User: The target is an RNA-binding protein: MGDLWLGNIDEDTTDDEIREFLCKYGFPSFDSIKRVPGTGERPAAVVTFDSVEPHVLRRFQPRLHNMLWKDRKLVVQVMPERHEH

The starting antibody Fv, numbered sequentially along each chain: VH: EVQLVQSGAEVKKPGASVKVSCKASGYTFSQTIIHWVRQAPGQGLEWIGGILFGISTAFYRRKFQGRVTMTADTSTSTVYMELSSLRSEDTAVYYCARTLGYKGYFDYWGQGTLVTVSS VL: DVQVTQSPSSLSASVGDRVTITCRSSESLTFSSGKNYLSWYLHKPGKAPQLLIYEASNRASGVPDRFSGSGSGTDFTLTISSLQPEDFATYYCQQQYDDPYTFGQGTKVEIK

Reply: All structures here are modeled, so every effect on binding is a prediction rather than a measurement.

User: What happens with heavy-chain Ser30 to Arg plus light-chain Tyr37 to Asn?

Reply: Ser30 hydrogen-bonds to the backbone of target Pro37, and Tyr37 to target Gln77. The mutant is predicted to impair binding. Its pose is uncertain, though losing either bond could contribute.

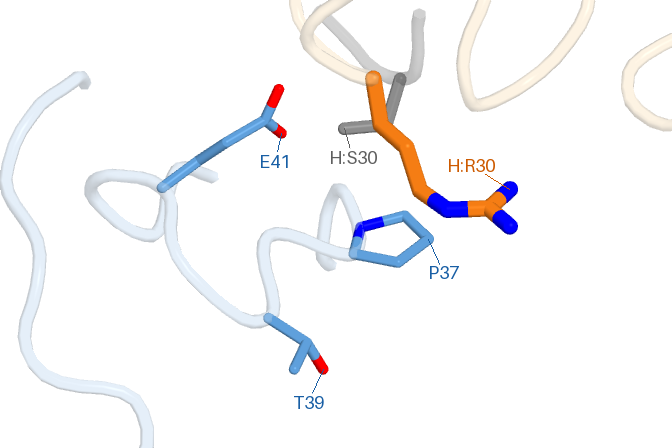
Heavy-chain Ser30 to Arg near target Pro37, Thr39 and Glu41, with the old side chain gray, the new orange and target residues blue. Each close-up shows one of several predicted models, with close polar atoms joined by dashes; a bond that most other predictions lack is treated as absent in the text.

User: And heavy-chain Ser30 to Met alone?

Reply: Replacing the serine that bonds to target Pro37 again impairs predicted binding. Methionine cannot be placed reliably, but both mutants fit a preference for a small hydrogen-bond donor here.

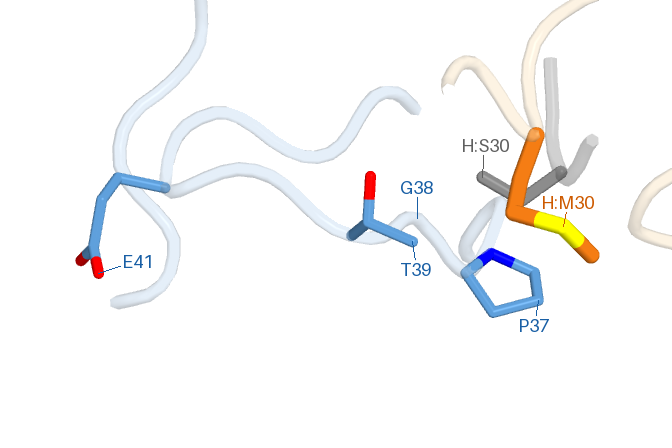
Heavy-chain Ser30 to Met beside target Pro37, Gly38 and Thr39.

User: What about light-chain Tyr101 to Arg?

Reply: Tyr101 rests against target Pro80. Arginine is expected to impair binding. Its contacts are unresolved, but a flexible, charged side chain probably suits proline less than an aromatic face does.

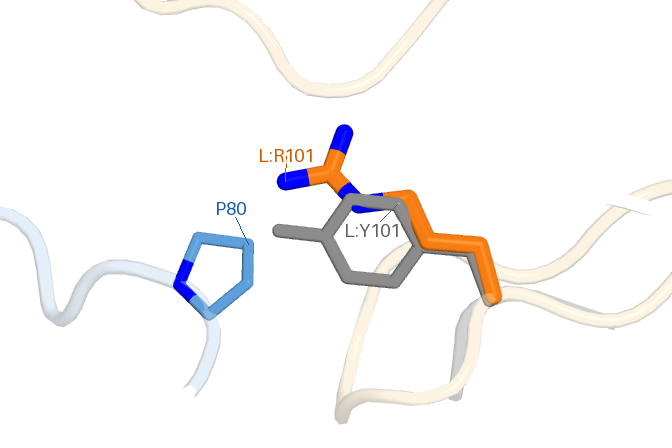
Light-chain Tyr101 to Arg, overlaid on the parent's pose, near target Pro80.

User: Heavy-chain Ala58 to Arg?

Reply: Ala58 only grazes target Arg82. The substitution impairs modeled binding. No dependable pose emerges, so crowding or repulsion near that target arginine is only a guess.

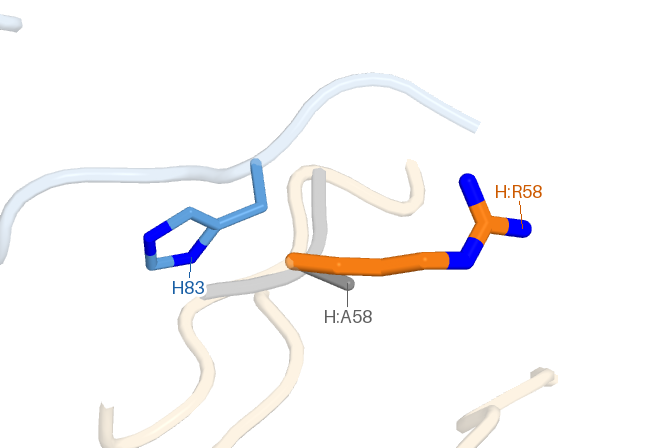
Heavy-chain Ala58 to Arg near target His83.

User: How about heavy-chain Leu52 to Asp with light-chain Asp98 to Gly?

Reply: Leu52 touches target Trp5 and Met79, while Asp98 forms a salt bridge with target Arg58. The pair is predicted to impair binding. The new geometry is unclear, but putting charge on a hydrophobic patch and removing a salt bridge could each be costly.

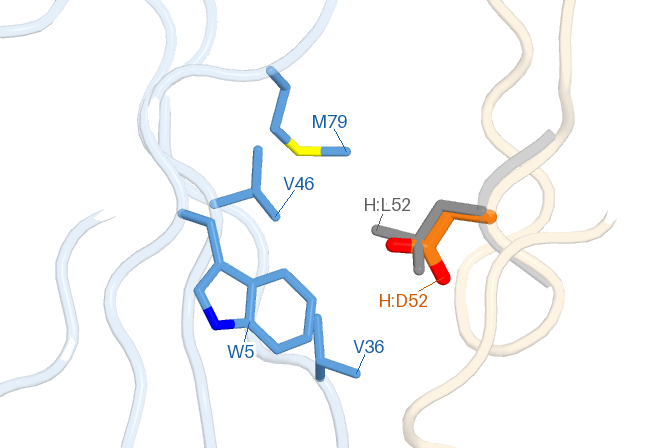
Heavy-chain Leu52 to Asp, overlaid on the parent's pose, near target Trp5 and Met79.

User: And heavy-chain Leu52 to Tyr with heavy-chain Ile55 to Val?

Reply: Leu52 meets target Trp5 and Met79, and Ile55 covers target Lys34, Val36 and Val46. Predicted binding is impaired, with no trustworthy pose. Tyrosine may be too bulky, or valine too short to cover these strands.

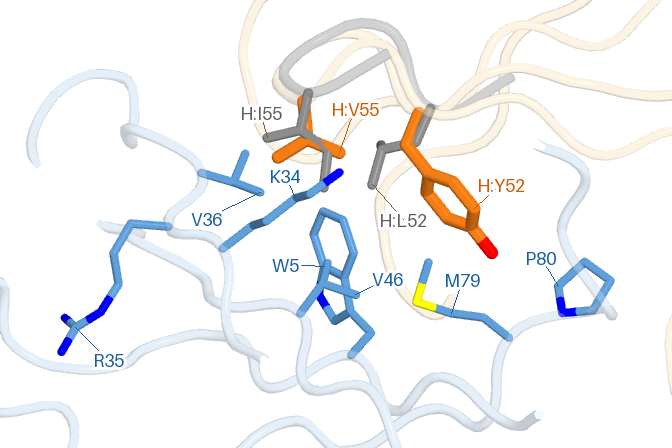
Heavy-chain Leu52 to Tyr and Ile55 to Val near target Trp5, Lys34, Val36 and Val46.

User: What does light-chain Asp99 to Arg do?

Reply: Asp99 contacts target Pro80 and bonds to the backbone of target Glu81, close to that residue's negative charge. Reversing the charge is predicted to impair binding. Arginine's placement is uncertain, but the backbone bond may matter more than relieving repulsion.

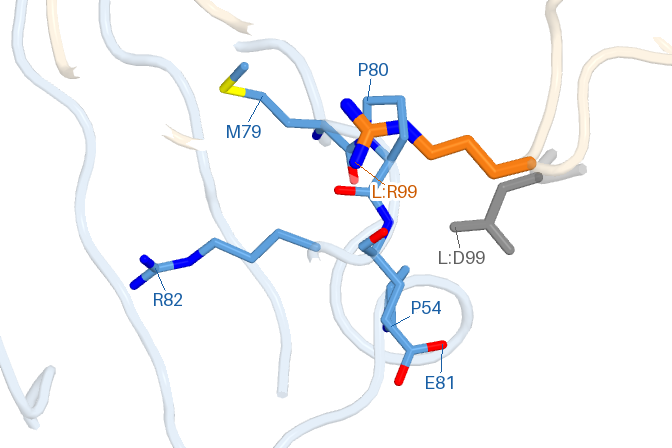
Light-chain Asp99 to Arg, overlaid on the parent's pose, near target Pro80, Glu81 and Arg82.

User: Heavy-chain Phe59 to Tyr?

Reply: In the parent, still the starting antibody, Phe59 lies against target Pro80 and Arg82. Tyrosine is predicted to improve binding, and this mutant becomes the parent. The ring keeps both contacts, adds target Asp3 and Met79, and hydrogen-bonds to Asp3. The hydroxyl probably supplies a polar anchor without sacrificing packing. Elsewhere, heavy-chain Arg62 gains a salt bridge to target Glu81, while heavy-chain Tyr102 loses contact with target Gln77.

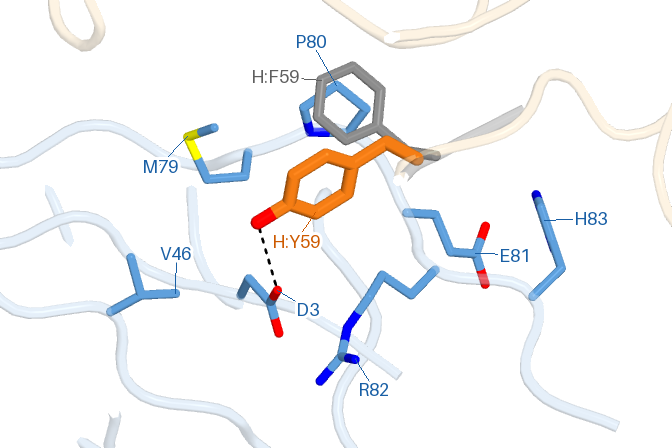
Heavy-chain Phe59 to Tyr among target Asp3, Met79, Pro80 and Arg82.

User: What about Thr28 to Leu, Thr57 to Glu and Lys103 to Gln, all heavy-chain?

Reply: Thr28 brushes target Thr39, Thr57 leans on target Arg82, and Lys103 has no stable target partner. Together the substitutions greatly impair predicted binding. The pose is unresolved; glutamate might be repelled by nearby target Asp3, but its effect is not isolated.

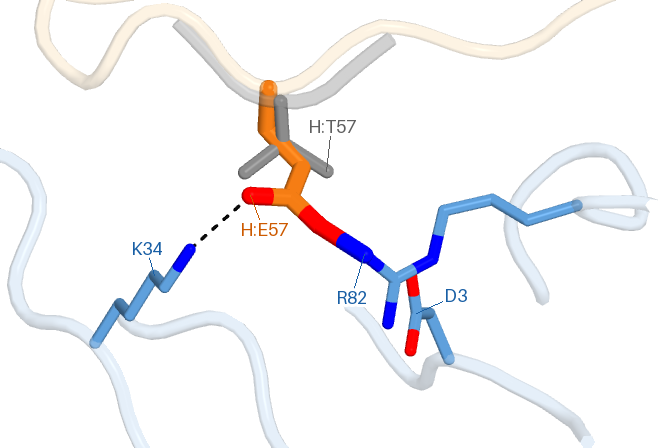
Heavy-chain Thr57 to Glu near target Asp3, Lys34 and Arg82.

User: And heavy-chain Tyr27 to Arg, Thr57 to Glu and Gly101 to Leu?

Reply: Tyr27 makes no lasting target contact, Thr57 meets target Arg82, and Gly101 skims target Trp5 and Gln77. Modeled binding is again greatly impaired, without a reliable pose. The shared glutamate is a suspect, although leucine could also crowd the space glycine leaves.

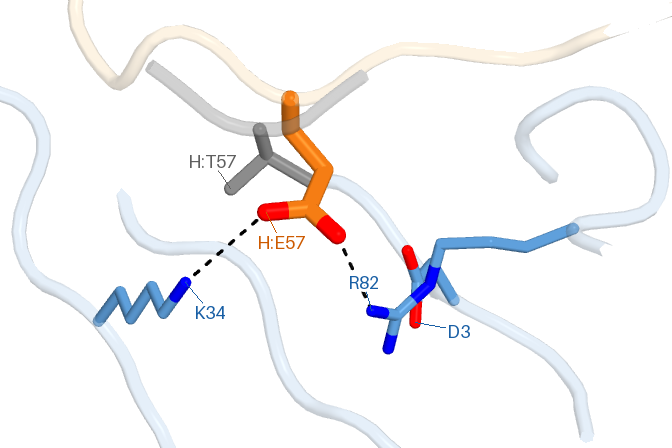
Heavy-chain Thr57 to Glu with target Asp3, Lys34 and Arg82.

User: Light-chain Ser32 to Gln?

Reply: Ser32 touches target Pro62. Predicted binding is essentially unchanged, so the parent stays. Glutamine keeps that contact, while light-chain Phe31 trades target Arg58 for Pro62, plausibly an even exchange along this helix.

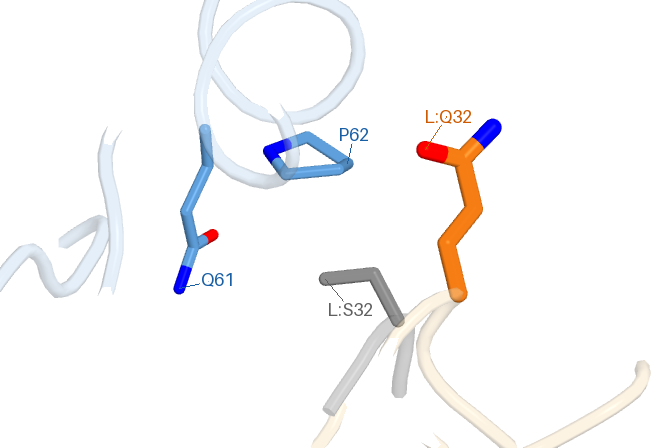
Light-chain Ser32 to Gln beside target Gln61 and Pro62.

User: What about heavy-chain Leu52 to Ile with light-chain Phe31 to Asp and Tyr97 to Leu?

Reply: In the parent, Leu52 touches target Trp5, Phe31 lies on target Arg58 and Gln61, and Tyr97 bonds through its backbone to Arg58. The combination is predicted to improve binding greatly and becomes the parent. Ile52 contacts target Trp5 and Met79, Asp31 meets target Pro62, and Leu97 keeps the backbone bond. Heavy-chain Thr57 gains a hydrogen bond to target Lys34, while light-chain Ser32 leaves Pro62. Isoleucine may fit the hydrophobic patch better, and aspartate may suit the positive charge around Arg58, but no substitution can take sole credit.

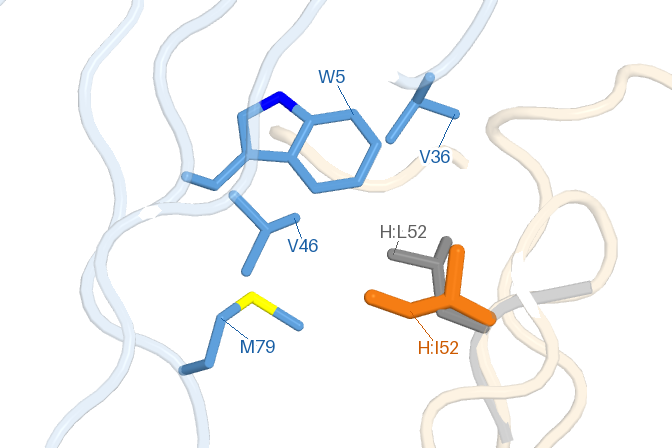
Heavy-chain Leu52 to Ile among target Trp5, Val36, Val46 and Met79.

User: Light-chain Tyr101 to Trp?

Reply: Tyr101 still sits on target Pro80. The larger ring impairs computed binding. It retains Pro80, and other antibody residues even gain contacts with target Thr39, Met79 and Glu81, so the contacts do not explain this result.

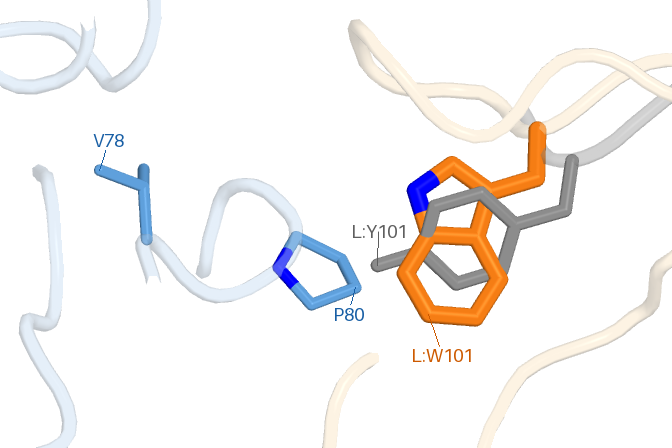
Light-chain Tyr101 to Trp near target Val78 and Pro80.

User: How do heavy-chain Tyr27 to Arg and Gly104 to Leu fare?

Reply: Tyr27 now grazes target Thr39, and Gly104 scarcely reaches target Gln77. The pair is expected to improve binding, and both are carried forward. Leu104 packs against Gln77, whereas Arg27 has no persistent target contact. The added packing is the likelier reason, though neither substitution appears alone.

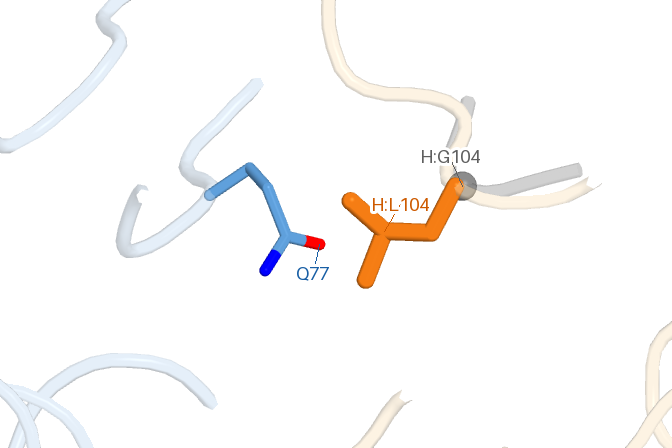
Heavy-chain Gly104 to Leu beside target Gln77.

User: What about heavy-chain Ile52 to Leu and Tyr59 to Phe?

Reply: Ile52 touches target Trp5, while Tyr59 bonds to target Asp3 and contacts Met79, Pro80 and Arg82. Reverting both is predicted to impair binding. Leucine keeps Trp5, but phenylalanine loses Asp3 and Met79, and other heavy-chain contacts with target Val36, Val46 and Pro80 disappear. This is consistent with the hydroxyl acting as an anchor.

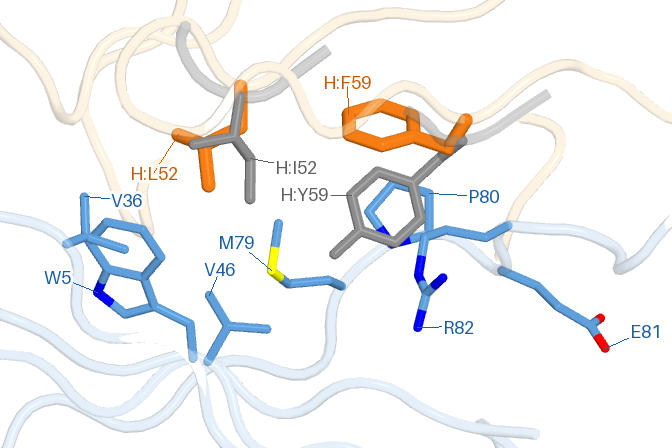
Heavy-chain Ile52 to Leu and Tyr59 to Phe near target Trp5, Met79, Pro80 and Arg82.

User: And heavy-chain Gln31 to Arg and Tyr102 to Asp, with light-chain Leu97 to Phe?

Reply: Gln31 touches target Trp5 and Val36 and bonds to the backbone of target Pro37 and Arg42. Tyr102 covers target His65, Val75 and Gln77, and Leu97 engages target Arg58. This mutant impairs predicted binding. Arg31 keeps Trp5 and gains a salt bridge to target Glu41 but loses Val36 and the backbone bonds. Asp102 retains only Val75, while Phe97 preserves the Arg58 contacts. The heavy-chain losses probably outweigh the new bridge.

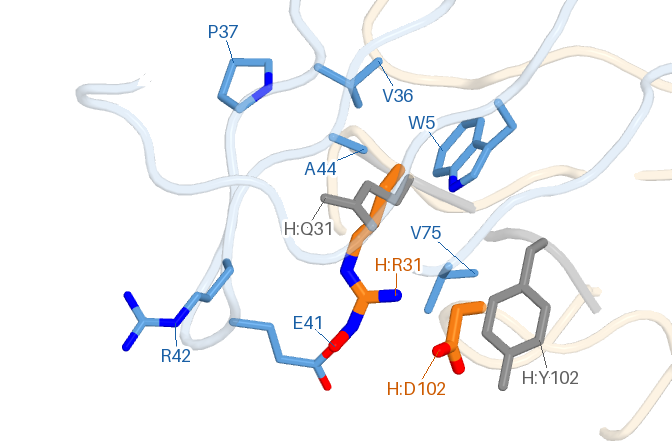
Heavy-chain Gln31 to Arg and Tyr102 to Asp near target Trp5, Glu41 and Val75.

User: Heavy-chain Ile52 to Leu with heavy-chain Thr57 to Lys?

Reply: Ile52 rests on target Trp5, and Thr57 bonds to target Lys34 and touches Arg82. Binding is predicted to be impaired. Leucine keeps Trp5. Lysine gains a salt bridge to target Asp3 and a hydrogen bond to target Thr48, but loses the Lys34 bond and brings positive charge against Arg82. Those costs may dominate, though leucine could contribute.

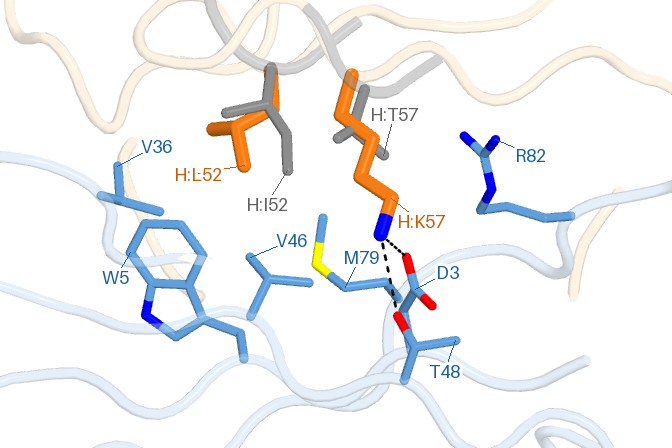
Heavy-chain Ile52 to Leu and Thr57 to Lys near target Asp3, Trp5, Thr48 and Arg82.

User: Which design ranks best overall?

Reply: The one carrying heavy-chain Arg27, Ile52, Tyr59 and Leu104 with light-chain Asp31 and Leu97, which greatly improves predicted binding over the start: VH: EVQLVQSGAEVKKPGASVKVSCKASGRTFSQTIIHWVRQAPGQGLEWIGGIIFGISTAYYRRKFQGRVTMTADTSTSTVYMELSSLRSEDTAVYYCARTLGYKLYFDYWGQGTLVTVSS VL: DVQVTQSPSSLSASVGDRVTITCRSSESLTDSSGKNYLSWYLHKPGKAPQLLIYEASNRASGVPDRFSGSGSGTDFTLTISSLQPEDFATYYCQQQLDDPYTFGQGTKVEIK

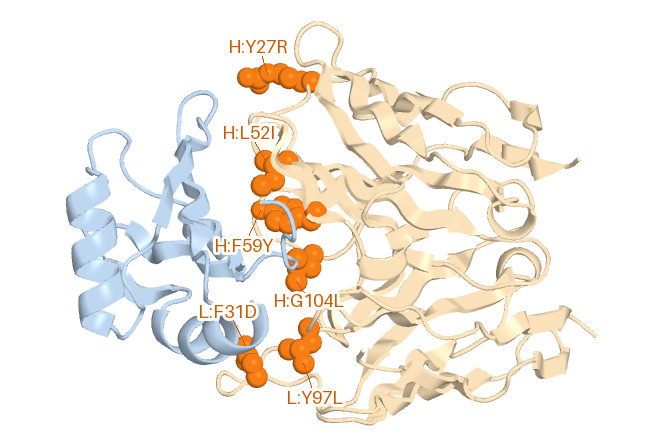
The whole complex, target pale blue and antibody pale orange, with side chains that differ from the start as orange spheres.

User: What does this target want from a binder?

Reply: The predictions favor hydrophobic packing on the target's strands, supported by hydrogen bonds. On the heavy chain, that means branched Ile52 and Ile55 over target Trp5, Val36 and Val46, with aromatic Tyr102 and aliphatic Leu104 around target Gln77. Heavy-chain Gln31 bonds to the target's backbone, and small, neutral Thr57 to target Lys34. Heavy-chain Tyr59, reaching target Asp3, is the only gain shown by a single substitution.

On the light chain, they favor Asp98 pairing with target Arg58, Asp99 bonding to the backbone of target Glu81, and Tyr101 against target Pro80.

They disfavor long side chains at heavy-chain 30, arginine at heavy-chain 58 or light-chain 99, and arginine or tryptophan at light-chain 101. Charged residues at heavy-chain 31, 52, 57 and 102 also look best avoided, though that evidence comes only from combined substitutions.